Mutating a nanobody against Kocuria ThiS

The target is the thiamine biosynthesis protein ThiS from Kocuria: MTTDPTTTPPAPSPGPGTSSTPTATVNGSPVPVREGLTLRDMVSELTGRELTARGTSADGAPLGIAVAVDDAVVPRSLWATTPVTAGQGVEIVTAVQGG

The starting binder is a 126-residue nanobody (VHH): EVQLVESGGGLVQPGGSLRLSCAASGFSISGNYLIHWVRRAPGKGEELVARLVPFIGYTYYADSVKGRFTISADISKNTAYLQMNSLRVEDTAVYYCARSDFGGPGSGSIGGFDHWGQGTLVTVSS

Predicted structure:
Amino acid sequence: MTTDPTTTPPAPSPGPGTSSTPTATVNGSPVPVREGLTLRDMVSELTGRELTARGTSADGAPLGIAVAVDDAVVPRSLWATTPVTAGQGVEIVTAVQGG
Amino acid sequence: EVQLVESGGGLVQPGGSLRLSCAASGFSISGNYLIHWVRRAPGKGEELVARLVPFIGYTYYADSVKGRFTISADISKNTAYLQMNSLRVEDTAVYYCARSDFGGPGSGSIGGFDHWGQGTLVTVSS
């Protein structure tokens, strides 16, 4: 009569299906990217706000956001011309929390 | 299954306060989603009231509620809140919590919200 440890190592979970969606990180979270995506597009989609070509809100109100890509701050006027591609790290910093 | 459940509605006099809760299940509120509060007043369409993007700390408020309402989240409870102060009769509505997928076009548009709660009624009347 042998007693084996009944501790079954957790089987490795089968991974979800292979993901081929390219991603960048935003504040450490993966965010899908697509061909032609710019920082302006990304900020617009993450905030739900419409932005002008200069990266300002269409209603003129400030967003209160600063953005860096791979540790380099990108001024708002350059967001519309700055691509975001797979493997990049984007950091978004809010200048004012809440009201 | 993704669910959003609102609570905290009720009857309050003008100038009063209420806090609404939106308990989320089936996804993490700190994940890759935008969280919205939408209201529908009697005889009116839907109005976006507030939005929170927790992982970047971003908030948005409609002009009609700025300075009176505050959206927030408690990640450990997987719950978003709408603190409503200085309530007015025109704030009377059914308030809905909704979610949208971030990173896509239309994520800030009401038509792009993929899950909705059942709503909680707020009545502001003397």

The site centers on the end of a target helix, Ser44 to Thr47, and the loop that follows it through Gly48 and Arg49. Nearby strands supply a mostly nonpolar surface that includes Val26, Pro30, Val31, Ile65 and Ile92. Numbering runs sequentially along each chain, with no antibody scheme applied. None of these binders was made or tested; the structures and binding effects are all computed.

In the starting model, the binder's CDR2 makes much of the contact. Phe55 sits against target Val26 and Leu46, Ile56 against target Ile92, and Tyr58 and Tyr60 against target Arg49, while Arg51 hydrogen-bonds to the target backbone at Thr47 and Gly48. In CDR1, Asn32 bonds to the backbone of target Pro30. In CDR3, Phe102 rests on target Val31 and Leu46, and Ser107 bonds to the backbone of target Glu45. Each design below is built on, and compared with, the best one so far, which I'll call the working design.

Predicted binding to the target after F102M: reduced. The binder's Phe102 lays its ring against target Val31 and Leu46, and with methionine there the model finds no convincing bound arrangement. Methionine is also hydrophobic, so my inference is that shape matters, and that a flexible, unbranched chain covers this patch less well. The starting sequence remains the working design.

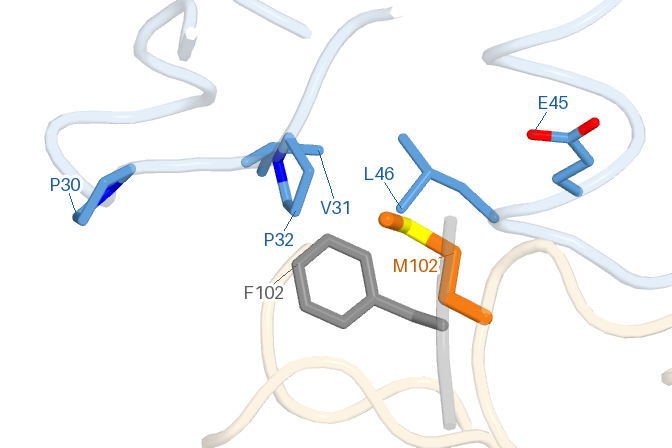
F102M beside target Val31 and Leu46, with the old side chain in gray, the new one in orange and target residues in blue. Only one of the repeated predictions is pictured each time, with dashes for its possible hydrogen bonds; the text counts only contacts that most of the models share.

Here's my read on G103F: probably a loss in affinity, going by the prediction. Gly103 in the binder's CDR3 only grazes target Arg34 and Glu45, and the phenylalanine version can't be placed reliably. Glycine takes little room and allows backbone angles that other residues resist, and either property could matter to this loop. The glycine stays.

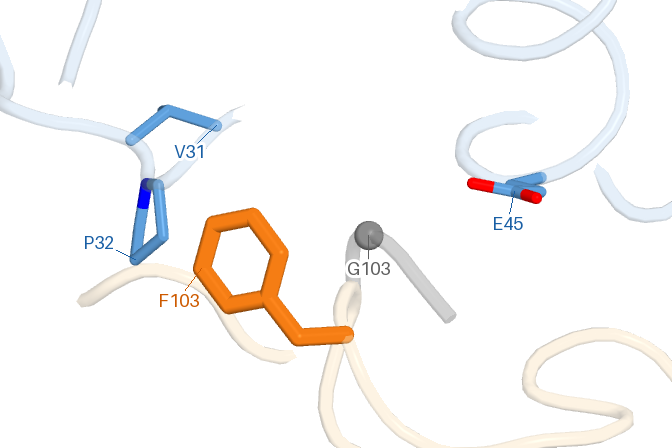
G103F with target Val31, Pro32 and Glu45.

What L34R does, basically, is boost predicted binding. Leu34 in the binder's CDR1 makes only glancing contact with the target from Glu45 to Gly48. Arginine reaches farther, hydrogen-bonding to the backbone of target Glu45 and Leu46 and resting against Gly48. The last turn of a helix has carbonyl oxygens with no partners inside the helix, and a positively charged donor suits them well. Binder Ser107 loses its bond to target Glu45, but the trade appears worthwhile. L34R goes into the working design.

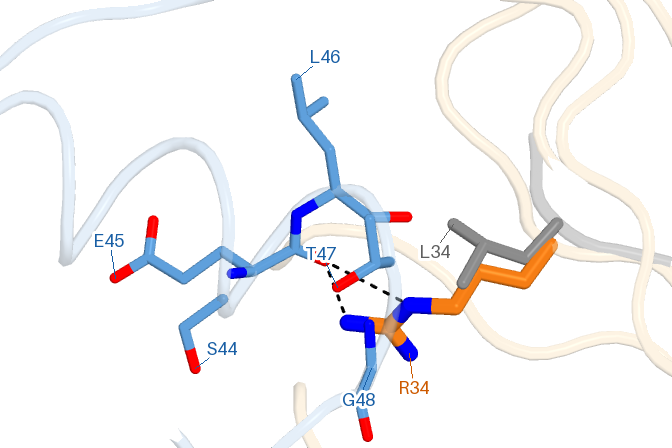
L34R next to target residues Ser44 through Gly48.

Predicted binding after G103F, now with the binder's Arg34 in place: reduced. In this background binder Gly103 has no consistent target contact, and the mutant has no dependable pose. The contacts don't explain the loss, though an effect on loop shape is plausible. The mutation is dropped.

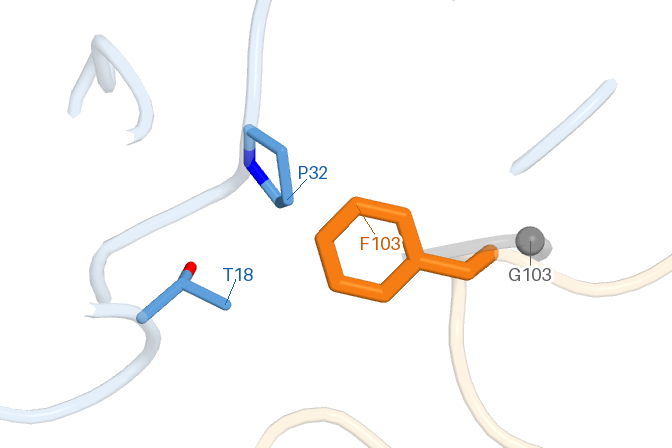
G103F with target Thr18 and Pro32.

My read on Y58E: a large loss in computed affinity. The binder's Tyr58 lies against target Thr47, Arg49 and Ile65 and hydrogen-bonds to Arg49. With glutamate, no credible complex emerges. A carboxylate could in principle pair with that arginine, but it can't replace the ring's broad packing surface, which is likely what counts here. Tyr58 is kept.

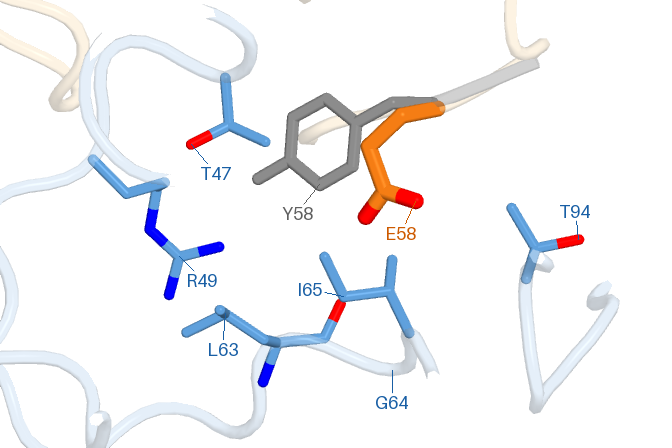
Y58E laid onto the working design's pose, with target Thr47, Arg49 and Ile65.

What I56Q+G57H does is sharply reduce predicted binding. In the binder's CDR2, Ile56 contacts target Asn27 and Ile92, and Gly57 just brushes target Thr94. The double mutant doesn't settle into a clear position. A polar amide may be a poor partner for target Ile92, or histidine may strain the loop, and this design can't separate the two. Neither is carried forward.

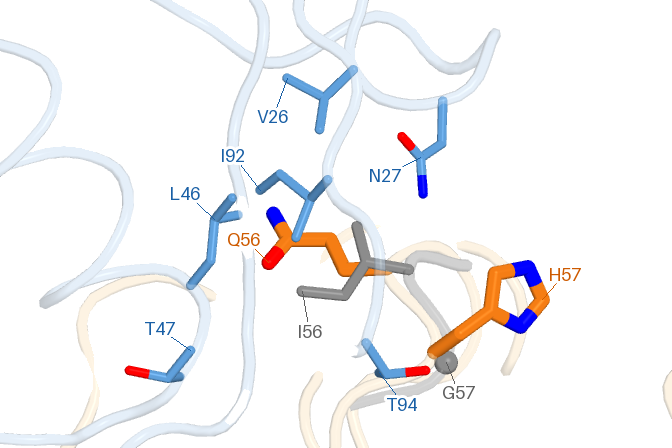
I56Q+G57H overlaid on the working design's pose, with target Asn27, Ile92 and Thr94.

Modelled binding to the target after N32H+F102L: improved. Histidine at binder position 32 keeps the asparagine's hydrogen bond to the backbone of target Pro30, adds a bond to Ser29 and sets its ring against Val31. At binder position 102, leucine touches target Leu46 just as phenylalanine did, so an aromatic ring isn't essential there. The new contacts are the histidine's, and a polar ring is a sensible match for this mixed strand surface, but the mutations came together and I can't credit either alone. Both join L34R in the working design.

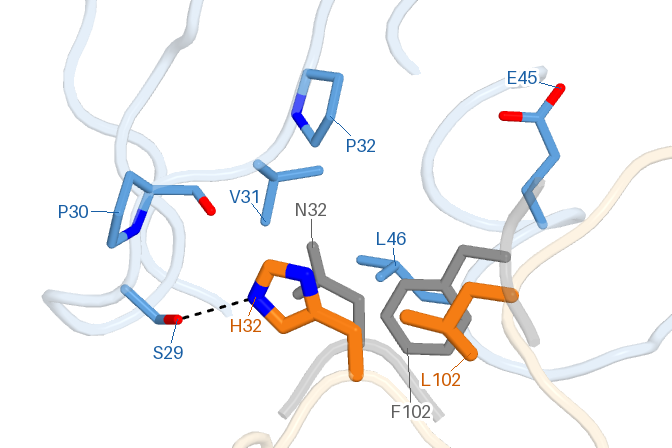
N32H+F102L with target Ser29, Pro30, Val31 and Leu46.

Here's my read on V53I: a big drop in predicted affinity. Val53 in the binder's CDR2 has only slight contact with target Leu46, yet one extra carbon leaves the model without a trustworthy pose. So faint a contact doesn't account for that. My guess is that the position has little spare room and helps set the neighboring loop. Valine stays.

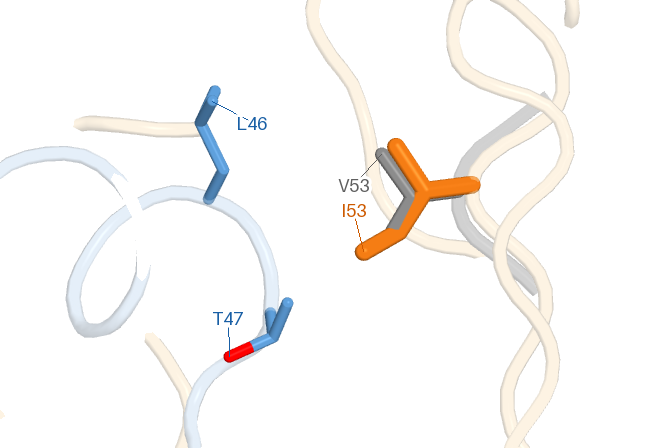
V53I near target Leu46 and Thr47.

What R51T+I56R does, basically, is cut predicted binding severely. Binder Arg51 donates hydrogen bonds to the target backbone at Thr47 and Gly48, and binder Ile56 now nestles against target Leu46 and Ile92. The mutant yields no reliable complex. Threonine is probably too short to reach those carbonyls, and the new arginine brings a charge to a greasy patch. Either could be responsible, and both are discarded.

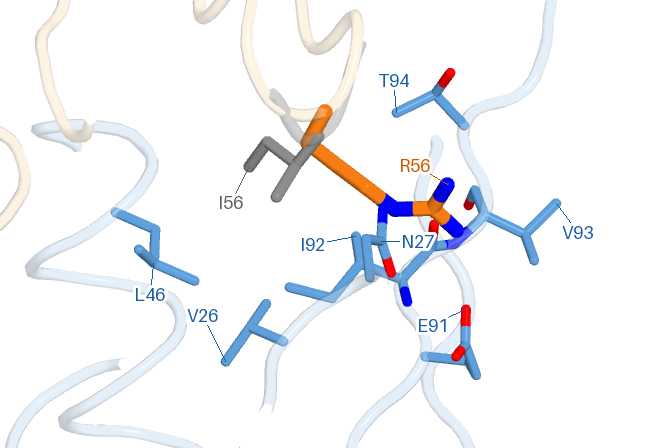
The I56R mutation laid onto the working design's pose, with target Val26, Leu46 and Ile92.

Computed binding after H32Y: reduced. Tyrosine at binder position 32 preserves the bond to the target's Pro30 backbone and the contact with Val31, and it also reaches target Pro32. It gives up the histidine's hydrogen bond to target Ser29, though. That suggests a well-placed polar ring atom is worth more here than extra packing, and the working design keeps His32.

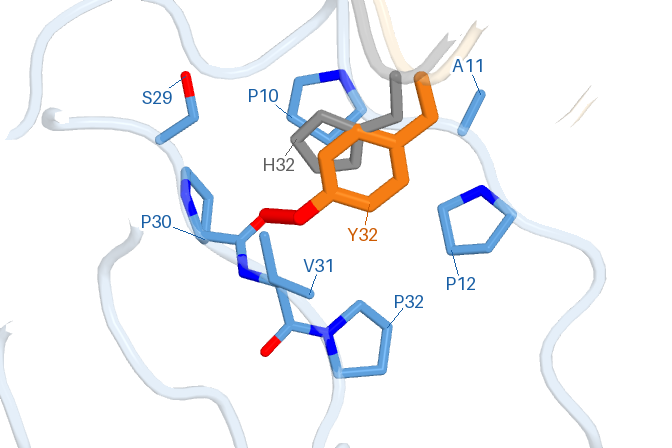
H32Y along target Ser29, Pro30, Val31 and Pro32.

My read on Y58E in the updated working design: a large predicted loss again. Here binder Tyr58 rests on target Thr47 and hydrogen-bonds to Arg49, and the glutamate version can't be docked with any confidence. The same result in two backgrounds supports the idea that an opposite charge is no substitute for this tyrosine, which stays.

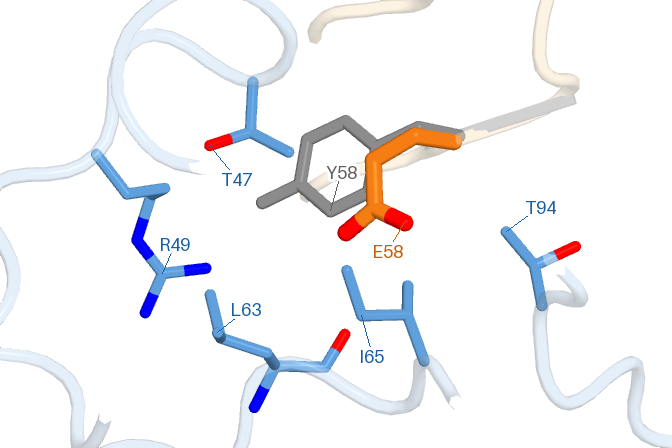
Y58E superimposed on the working design's pose, with target Thr47, Arg49, Leu63 and Ile65.

What G103R does is reduce expected binding. Binder Gly103 lightly touches target Glu45, but the arginine forms no salt bridge there and merely skims target Pro32. The whole binder shifts, bringing its Arg51 and Ile110 against target Gly48, and those added contacts don't rescue it. With both an aromatic and a charged replacement faring worse, I suspect the loop needs glycine's small size or flexibility. Gly103 is retained.

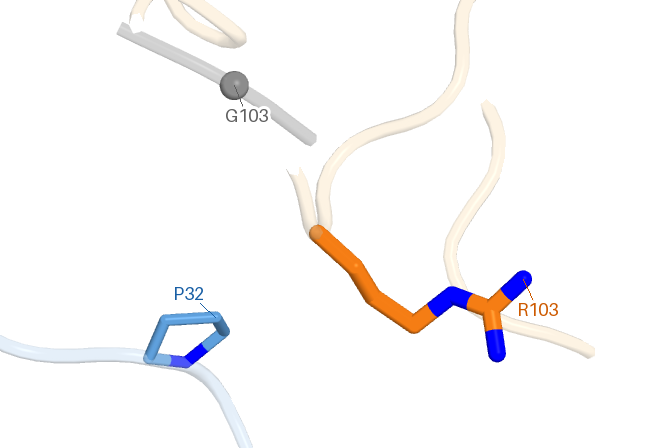
G103R near target Pro32, with the old binder laid onto the new pose.

Predicted binding to the target after I56Y: greatly reduced. The binder's Ile56 fits against target Leu46 and Ile92, whereas the tyrosine mutant has no well-defined placement. A long, flat ring with a polar tip is presumably a poor fit where a compact aliphatic side chain sat. The working design is unchanged.

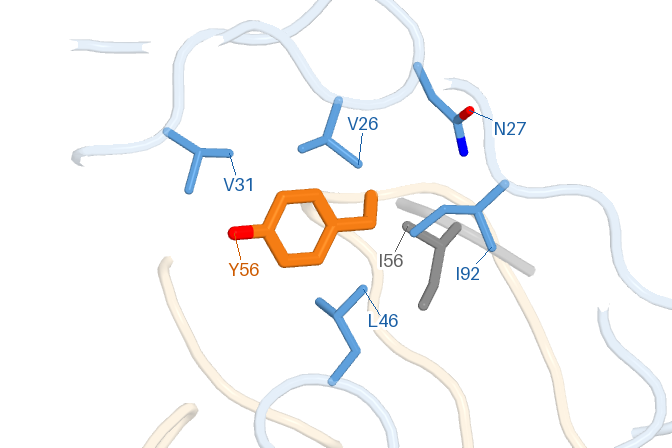
I56Y among target Val26, Asn27, Leu46 and Ile92.

Here's my read on V53M: a large loss in modelled affinity. Binder Val53 again does little more than graze target Leu46, and methionine leaves the binding mode unresolved. Both larger hydrophobic residues have now done badly, which fits crowding, although the contacts don't show it directly. Val53 remains.

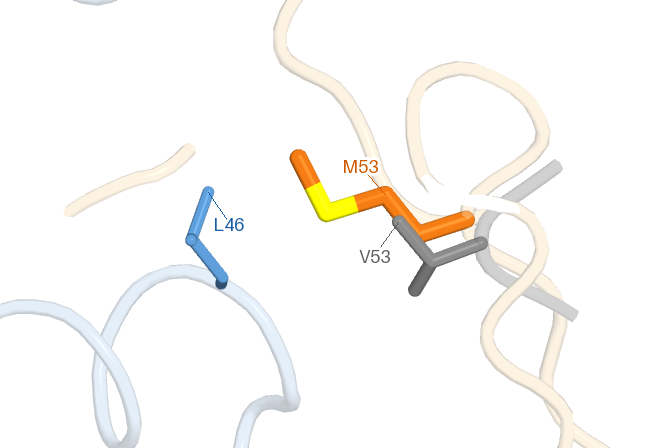
V53M beside target Leu46.

What I56Q does by itself is weaken predicted binding a great deal. Glutamine replaces the binder isoleucine that touches target Leu46 and Ile92, and no persuasive pose results. So I56Q is enough for a large loss without G57H, whose own effect remains unknown. Every replacement tried here is longer and more polar than isoleucine, which points to a snug, nonpolar spot. Ile56 stays.

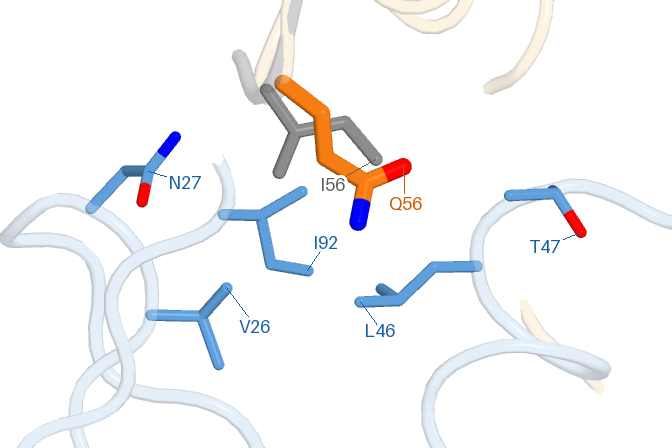
I56Q laid onto the working design's pose, with target Asn27, Leu46 and Ile92.

Computed binding after R34Y+R51L: much reduced. Binder Arg34 hydrogen-bonds to the target backbone at Glu45 and Leu46 and leans on Gly48, while binder Arg51 bonds to it at Thr47 and Gly48. Without them the model can't position the nanobody reliably. Leucine has no side-chain donor and tyrosine only a neutral hydroxyl, so the helix end probably loses its partners. The blame can't be divided between the mutations, and both arginines are kept.

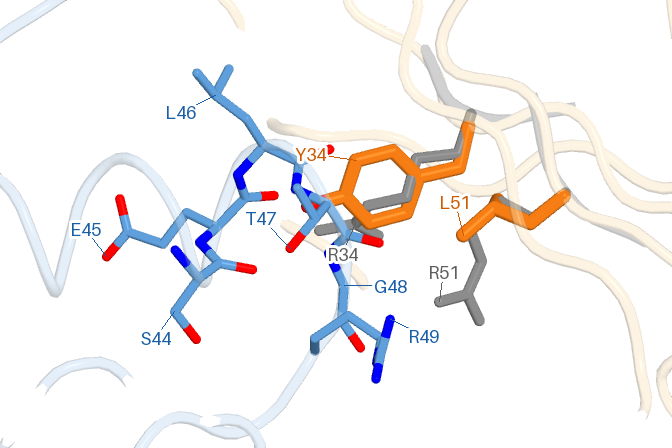
R34Y+R51L overlaid on the working design's pose, with target Glu45 through Gly48.

My read on G108Y: probably a gain in affinity, as modelled. Gly108 in the binder's CDR3 scarcely reaches target Gly48. Tyrosine spreads across target Ser44, Glu45, Gly48, Arg49 and Glu50, and hydrogen-bonds to both the side chain and the backbone of Ser44. It appears to cover surface that was going unused, with a ring for packing and a hydroxyl suited to the polar surroundings. G108Y is carried forward.

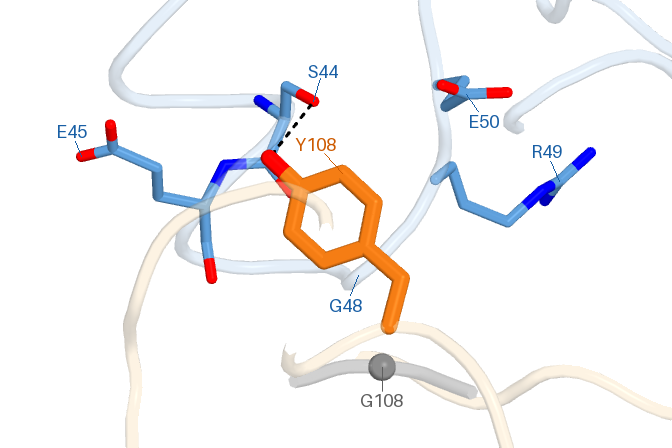
G108Y with target Ser44, Glu45, Gly48, Arg49 and Glu50.

The best design overall carries N32H+L34R+F102L+G108Y: EVQLVESGGGLVQPGGSLRLSCAASGFSISGHYRIHWVRRAPGKGEELVARLVPFIGYTYYADSVKGRFTISADISKNTAYLQMNSLRVEDTAVYYCARSDLGGPGSYSIGGFDHWGQGTLVTVSS

It is predicted to bind far better than the starting nanobody, with moderate confidence in the modelled interface.

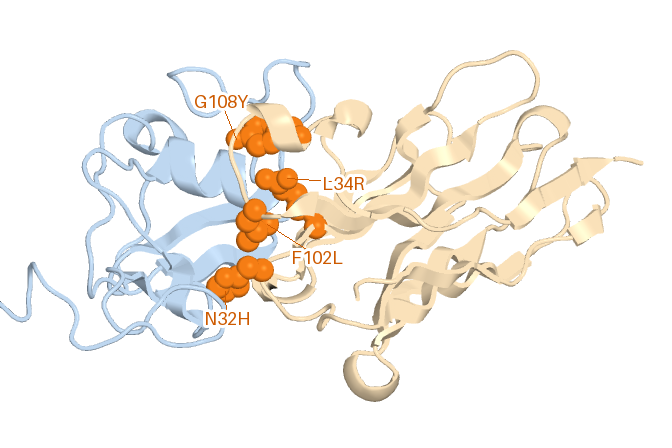
The whole final complex, with the target in pale blue, the binder in pale orange and the side chains that differ from the start as orange spheres.

For this target, the predictions favor long hydrogen-bond donors aimed at the backbone around the helix end, supplied here by binder Arg34 and Arg51. They favor nonpolar side chains over the target's Val26, Val31, Leu46 and Ile92, a job shared by binder Phe55, Ile56 and Leu102. Around those, they favor rings that can both pack and hydrogen-bond: binder His32 at target Ser29 and Pro30, Tyr58 at target Arg49, and Tyr108 at target Ser44. Binder Tyr60 also lies against target Arg49, though like Phe55 it was never varied.

On the binder, the predictions argue against polar or bulky residues at 56, glutamate at 58, tyrosine at 32, methionine at 102 and removing the arginine pair. They also favor leaving Val53 and Gly103 small. Light contact doesn't by itself mean there is room to grow: larger side chains helped at 34 and 108, where they gained both packing and hydrogen bonds at the end of the target's helix.